Scientist: The target is a GNAT family acetyltransferase from Pseudomonadota: MVMTKEIECRAARSNDAKDMITVQFKAVQSISKENYPKQVLSAWSPKPNTERIKWWADYINNDNVRCYVATNKKSKVLGVAVYLIAEQCIKSLYVDPKHSRMGIGSRLLQRIERFADRKEADKLNIKASLNSISFYKNMGFQKIKEVKQILSNGSTMEATFMEKAIN

The starting nanobody, numbered sequentially along its chain, is: QWQLVESGGGLVQAGGSLRLSCTASGFTYPPYLMAWYRQTAGNEREWVAFILRSGISDYAKSVKGRFTISRDNAKNTVYLQMNSLKPEDTAVYYCATNDDRYYFGPSDLYWGQGTPVTVSS

Backbone model:
């Protein structure tokens, strides 16, 4: 309870990149095998490496990308969100599994929604992983269709295309 | 607008070699993953090999030891050197990349037009 009041959501900076990828890796590796087999999870988020960290650091300042991090009072990154402006798309939203159920995901999503509203987006979309569908439904997203996404090794994973109207 | 342009396909005798290439253009950022897939009539596309911008690569079991994937990051070009070709390697070969311009996880896959390869006995 007290810890959720100590969580700050802010724009990501390039020096957050390693911590952001670390949160993604931990979050993906915690997904139940009932949702996705190990091979899918490993391809989805391979162990962090220097090249991935550099790519994230470079992309945080891209004009079409808006990244947010959720931090505790010691500036430890606990959550990551990535929004693609032109696509009106939540590309990524990850929370440290040791800090789940503390409202971090909803706070990151609300921060994206305020930004998207200022950019006059009429809707938000996401290709939600199977384990995240309930979260987005609770946040007002509707299922539109089932889709497949491609992983770095060429394998596929099931996802659900979801949308939420803004305004 | 982005493009993937493949070349190097053709007819070759069993035991022979071919080198495929694929050049990516019009992407805002250099492609992270580049891959080769192949498709025979009536079947789904099958993964053959991938290579990451770092040079890390892997191959399908059916081609390991015979095929070599490489890339030139300055030219955004991926190559597939195919040696010791067998009639079973006959397929349309597709270059692929994903839209994961930011290394953020699962993405959509973008395809080239395909280049046919025929291996005769």
């Amino acid at each position: 309870m007290v810890m959720t009041k100590e969580i700050e959501c802010r724009a990501a900076r390039s020096n957050d990149a390693k911590d952001m990828i670390t949160v993604q890796f931990k979050a993906v590796q915690s997904i139940s095998k009932e949702n996705y087999p190990k091979q899918v999870l490993s391809a989805w988020s391979p162990k962090p490496n220097t090249e991935r960290i550099k790519w994230w650091a470079d992309y945080i300042n891209n004009d079409n990308v808006r990244c947010y991090v959720a931090t505790n009072k010691k500036s430890k990154v606990l959550g990551v969100a990535v929004y693609l402006i032109a696509e009106q798309c939540i590309k990524s939203l990850y929370v440290d599994p040791k800090h789940s159920r503390m409202g971090i995901g909803s706070r990151l999503l609300q921060r994206i929604e305020r930004f998207a509203d200022r950019k006059e987006a009429d809707k938000l979309n996401i290709k939600a992983s199977l384990n995240s569908i309930s979260f987005y439904k609770n946040m007002g997203f509707q299922k539109i269709k089932e889709v497949k996404q491609i992983l770095s090794n060429g394998s596929t994973m099931e996802a659900t295309f979801m949308e939420k109207a803004i305004n | 607008q982005w493009q993937l342009v493949e070349s190097g396909g053709g007819l070759v005798q069993a035991g022979g070699s071919l080198r495929l290439s694929c050049t990516a253009s019009g992407f805002t950022y250099p492609p992270y993953l580049m891959a080769w897939y192949r498709q025979t009539a009536g079947n789904e596309r099958e993964w053959v090999a991938f290579i990451l911008r770092s040079g890390i690569s892997d191959y399908a079991k059916s081609v390991k030891g015979r095929f070599t994937i490489s890339r030139d990051n300055a030219k955004n070009t991926v190559y597939l050197q195919m040696n010791s070709l067998k009639p079973e390697d006959t397929a349309v070969y597709y270059c692929a990349t994903n839209d994961d311009r930011y290394y953020f996880g699962p993405s959509d896959l973008y395809w080239g037009q395909g280049t046919p390869v025929t291996v005769s006995s």

Colleague: All structures and effects of sequence changes here are computed predictions, not measurements.

Scientist: What does swapping binder Pro106 to Asn do?

Colleague: This CDR3 proline rests against target Trp44, Gln149, Leu151 and Met157, and its backbone hydrogen-bonds to Lys91. The swap is predicted to be damaging. No reliable pose emerges, perhaps because this largely nonpolar site suits a rigid ring.

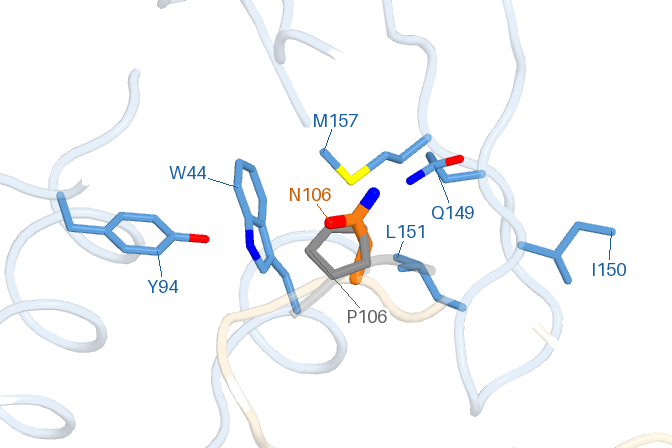
Binder Pro106 to Asn, old side chain gray and new orange, with target residues including Trp44, Leu151 and Met157 in blue. These views use one predicted model apiece and draw its polar contacts as dashes; the text goes by what most predictions agree on, which may be fewer bonds.

Scientist: And binder Asp99 to Thr?

Colleague: This CDR3 aspartate has no stable target contact. The swap is predicted to be tolerated, without gain, so the parent sequence stays. Threonine finds no partner either, although binder Tyr103 and Phe104 lose some contacts.

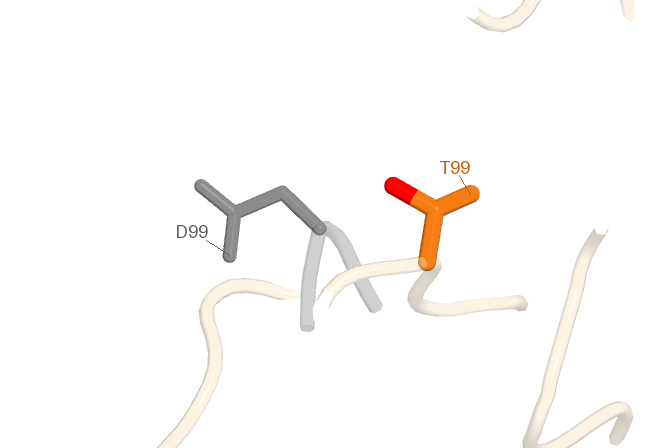
Binder Asp99 to Thr, with the old binder overlaid on the new pose and no target residue nearby.

Scientist: What about binder Gly105 to Tyr?

Colleague: This CDR3 glycine grazes target Gln24 and Trp44. Tyrosine is predicted to impair binding. The binder cannot be placed with confidence, possibly because the ring lacks room.

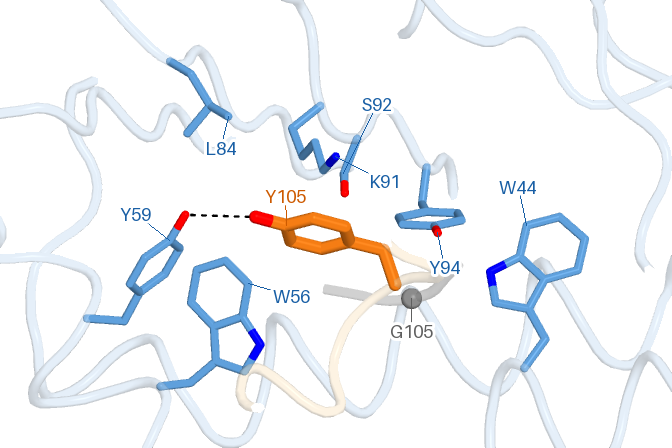
Binder Gly105 to Tyr, with target Trp44, Trp56 and Tyr59.

Scientist: How does binder Pro30 to Thr fare?

Colleague: Pro30, in CDR1, makes no lasting target contact. The swap is predicted to be strongly advantageous, and this variant becomes the parent sequence. Threonine also stays off the target, but binder Tyr103 now lies against target Trp44 and hydrogen-bonds to the Ala43 and Trp44 backbones, giving up its bond to Trp56. Binder Phe104 leaves target Val82 and Lys91. Removing proline may let the loops settle differently.

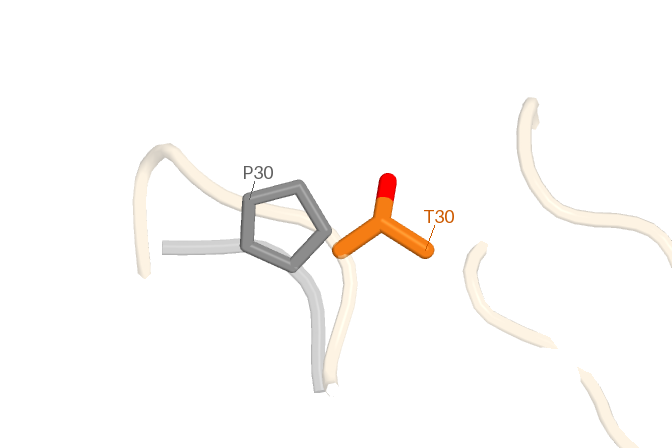
Binder Pro30 to Thr, with the old binder overlaid on the new pose and no target residue nearby.

Scientist: Suppose the binder takes Leu33 to Val, Tyr103 to Phe and Ser107 to Met together?

Colleague: Leu33, in CDR1, touches target Ile150. Tyr103 has those backbone bonds and meets target Trp44, Leu151 and Ser152. Ser107, in CDR3, hydrogen-bonds to target Lys91 and pairs backbones with Ile150. The combination is predicted to be severely damaging. Valine makes only glancing contact, phenylalanine keeps just target Ser152, and methionine holds Ile150 but loses Lys91. The missing tyrosine hydroxyl may matter, though its effect is not isolated.

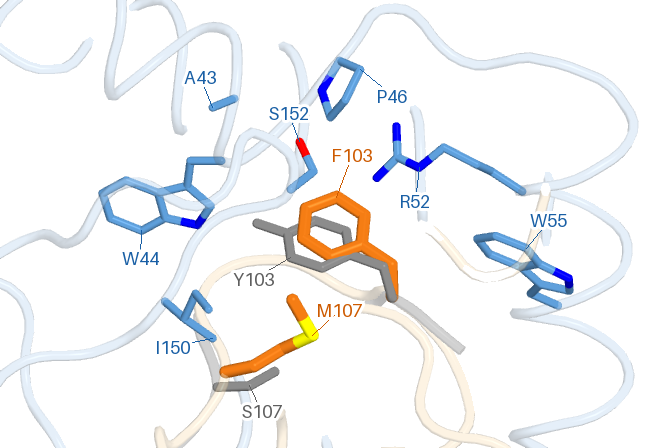
Binder Tyr103 to Phe and Ser107 to Met, with target Ala43, Trp44, Ile150 and Ser152.

Scientist: What comes of binder Leu109 to Ile?

Colleague: This CDR3 leucine leans on target Ile150. Isoleucine is predicted to improve binding and is carried forward. It reaches target Lys148 and Gln149 as well, so its branching probably fits this strand better.

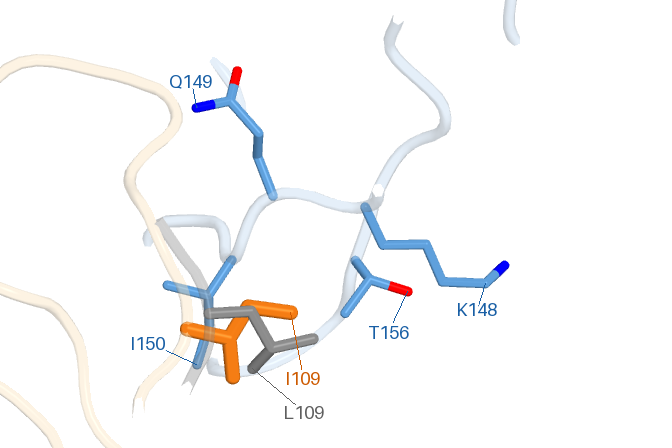
Binder Leu109 to Ile, with target Lys148, Gln149 and Ile150.

Scientist: And binder Ser107 to Trp?

Colleague: The serine still bonds to target Lys91 and the Ile150 backbone. This swap is predicted to impair binding greatly. Tryptophan keeps the backbone pairing and covers target Ile150 through Ser152, but the Lys91 bond goes, as does binder Tyr103's bond to target Ala43. Its bulk may shift the surrounding interface.

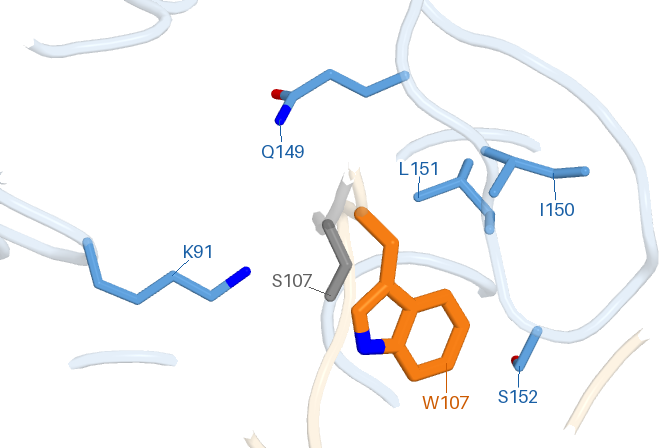
Binder Ser107 to Trp, with target Lys91, Ile150, Leu151 and Ser152.

Scientist: What about binder Thr30 to Val, Leu52 to Gln and Asp108 to Thr?

Colleague: Thr30 has no steady partner, Leu52 in CDR2 brushes target Ser152, and Asp108 in CDR3 forms a salt bridge with target Lys127. Together the swaps are predicted to be advantageous, and all enter the parent sequence. Valine remains off the target, glutamine hydrogen-bonds to the Ser152 backbone, and threonine hydrogen-bonds to Lys127. Glutamine's added bond may help, but no single swap can take the credit.

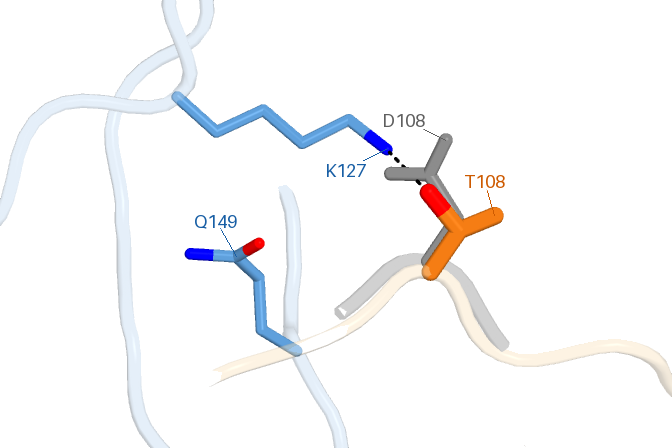
Binder Asp108 to Thr, with target Lys127 and Gln149.

Scientist: How about binder Phe104 to Gly, Gly105 to Phe and Ser107 to Gly?

Colleague: Phe104, in CDR3, nestles against target Trp55, Trp56 and Tyr59, its backbone bonding to Gln24. Gly105 skims target Gln24, Trp44, Lys91 and Ile150, while Ser107 pairs with target Ile150. This variant is predicted to be highly damaging. The backbone pairing survives and the relocated ring reaches target Trp56 and Tyr59, but Gly104 hardly touches anything and binder Tyr103 loses its hydrogen bonds. Moving the ring apparently disturbs the loop.

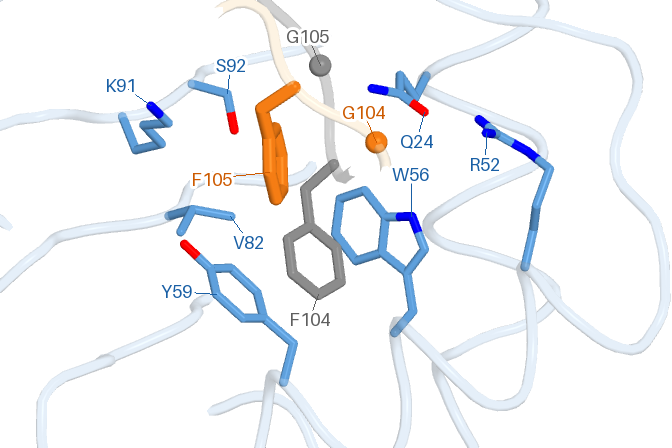
Binder Phe104 to Gly and Gly105 to Phe, with target Gln24, Trp56, Tyr59 and Lys91.

Scientist: What does binder Gly105 to Thr do?

Colleague: The glycine makes only those light contacts. Threonine is predicted to impair binding sharply. It sits against target Trp44 and bonds to the Ala43 and Trp44 backbones, contacts that binder Tyr103 loses. It seems to displace the tyrosine.

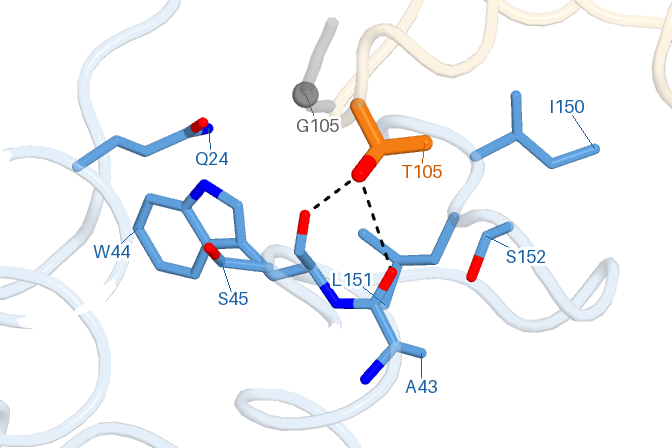
Binder Gly105 to Thr, with target Ala43, Trp44, Leu151 and Ser152.

Scientist: And binder Gly105 to Ile?

Colleague: Replacing the same lightly touching glycine is predicted to be very damaging here too. Isoleucine lies against target Leu151 and Ser152, and binder Tyr103 again loses target Ala43 and Trp44. That suggests crowding, whatever the polarity.

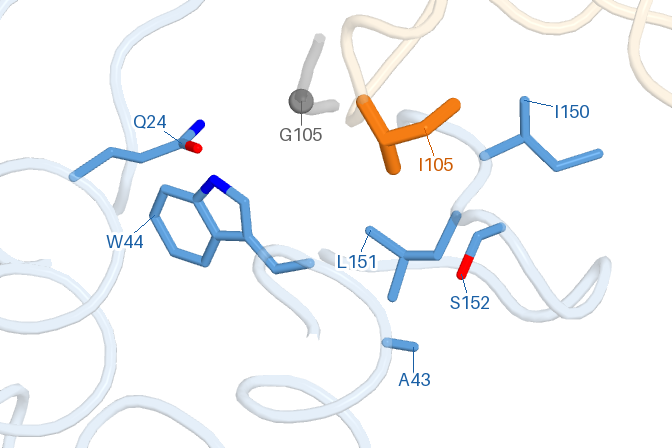
Binder Gly105 to Ile, with target Trp44, Leu151 and Ser152.

Scientist: Suppose the binder combines Phe50 to Tyr, Pro106 to Ile and Ser107 to Arg?

Colleague: Phe50, in CDR2, touches target Asn153, Pro106 occupies its site beside target Trp44, and Ser107 pairs with target Ile150. The set is predicted to impair binding severely. Without a dependable pose, contacts cannot explain why, though losing the proline is a plausible contributor.

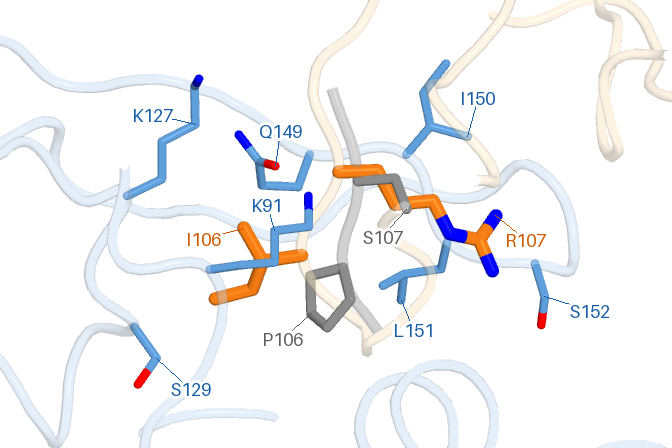
Binder Pro106 to Ile and Ser107 to Arg, with target Lys91, Gln149, Ile150 and Leu151.

Scientist: What about binder Phe50 to Ser?

Colleague: The ring rests on target Asn153. Serine is predicted to be tolerated, with no real change, so the parent sequence keeps phenylalanine. Serine hydrogen-bonds to the Asn153 backbone, which may offset the lost packing.

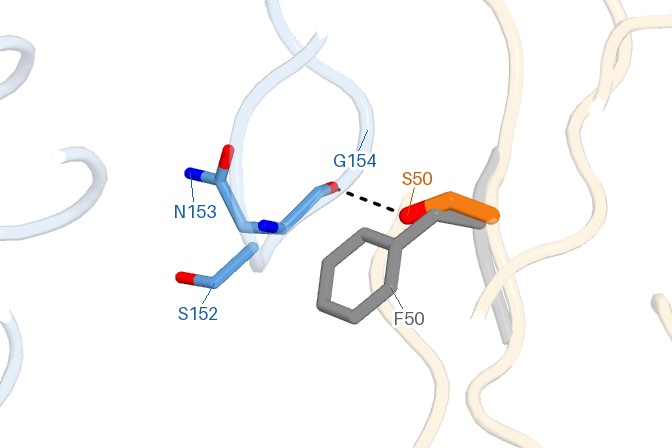
Binder Phe50 to Ser, with target Ser152, Asn153 and Gly154.

Scientist: And binder Phe50 to Leu?

Colleague: Starting from that same Asn153 contact, this swap is predicted to be damaging. Leucine keeps the contact, but binder Leu33 leaves target Gly154, and binder Gln52 loses its bond to target Ser152. Leucine may unsettle its neighbours without offering serine's compensating bond.

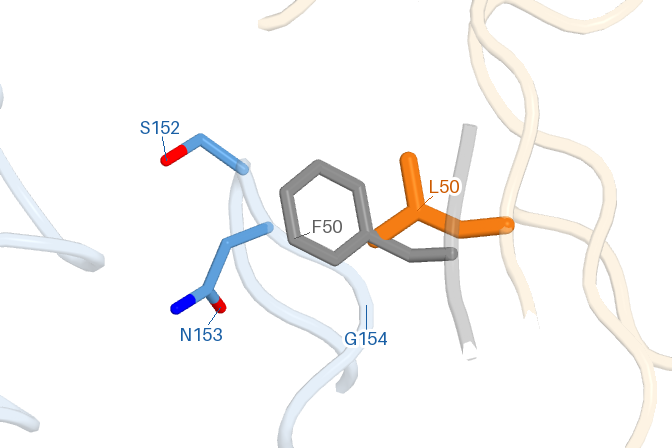
Binder Phe50 to Leu, with target Ser152, Asn153 and Gly154.

Scientist: How does binder Gly105 to Asn fare?

Colleague: Glycine just brushes target Gln24, Trp44, Lys91 and Ile150. Asparagine is predicted to impair binding greatly. It bonds to the target's Ala43, Trp44 and Ser152 backbones, while binder Tyr103 loses target Trp44 and Leu151. The added bonds apparently cannot repay displacing that ring.

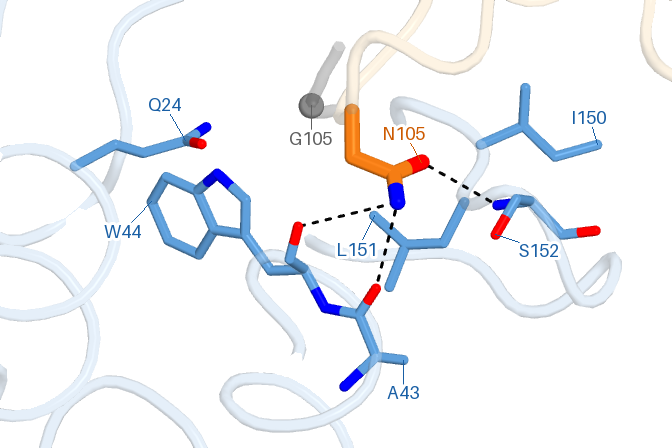
Binder Gly105 to Asn, with target Ala43, Trp44, Leu151 and Ser152.

Scientist: What of binder Ala35 to Ser, Pro106 to Gln and Ser107 to Met?

Colleague: Ala35, in CDR1, grazes target Gly154. Pro106 sits among target Trp44, Gln149, Leu151 and Met157, and Ser107 pairs with target Ile150. The variant is predicted to be strongly damaging. No trustworthy pose results, so the cause is unclear, although it again removes the proline.

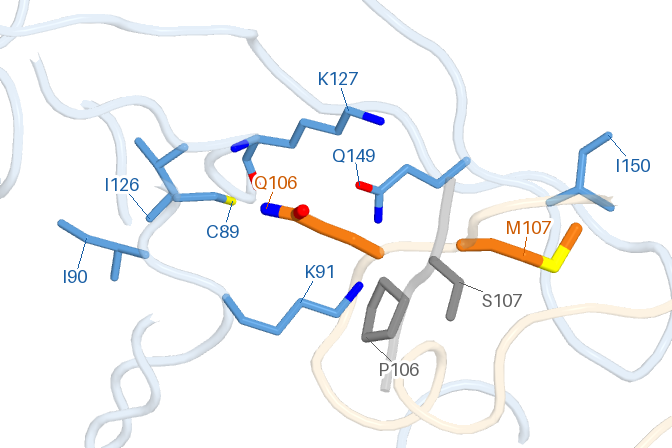
Binder Pro106 to Gln and Ser107 to Met, with target Lys91, Lys127, Gln149 and Ile150.

Scientist: Which variant comes out best overall?

Colleague: The binder carrying Pro30 to Val, Leu52 to Gln, Asp108 to Thr and Leu109 to Ile has a confidently modelled interface and is predicted to bind far better than the start: QWQLVESGGGLVQAGGSLRLSCTASGFTYVPYLMAWYRQTAGNEREWVAFIQRSGISDYAKSVKGRFTISRDNAKNTVYLQMNSLKPEDTAVYYCATNDDRYYFGPSTIYWGQGTPVTVSS

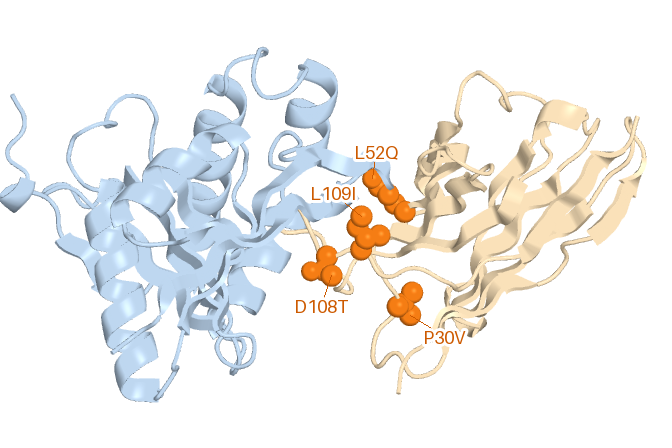
The whole final complex, target pale blue and binder pale orange, with side chains that differ from the start as orange spheres.

Scientist: So what does this target want from a binder?

Colleague: The predictions favor an interface carried by CDR3. Binder Tyr103 offers a ring and hydroxyl to target Ala43 and Trp44, binder Phe104 meets the target's helical Trp55, Trp56 and Tyr59, and binder Pro106 fills a mostly nonpolar site. Along the target's Ile150 strand, they favor a small serine at binder position 107 and isoleucine at 109. They also prefer threonine or valine to proline at binder position 30, while the hydrogen-bonding Gln52 and Thr108 are supported only together with Val30. Binder position 50 accepts phenylalanine or serine better than leucine. The predictions argue against replacing Pro106, adding bulk at 107, or giving Gly105 a side chain, even one that makes new contacts.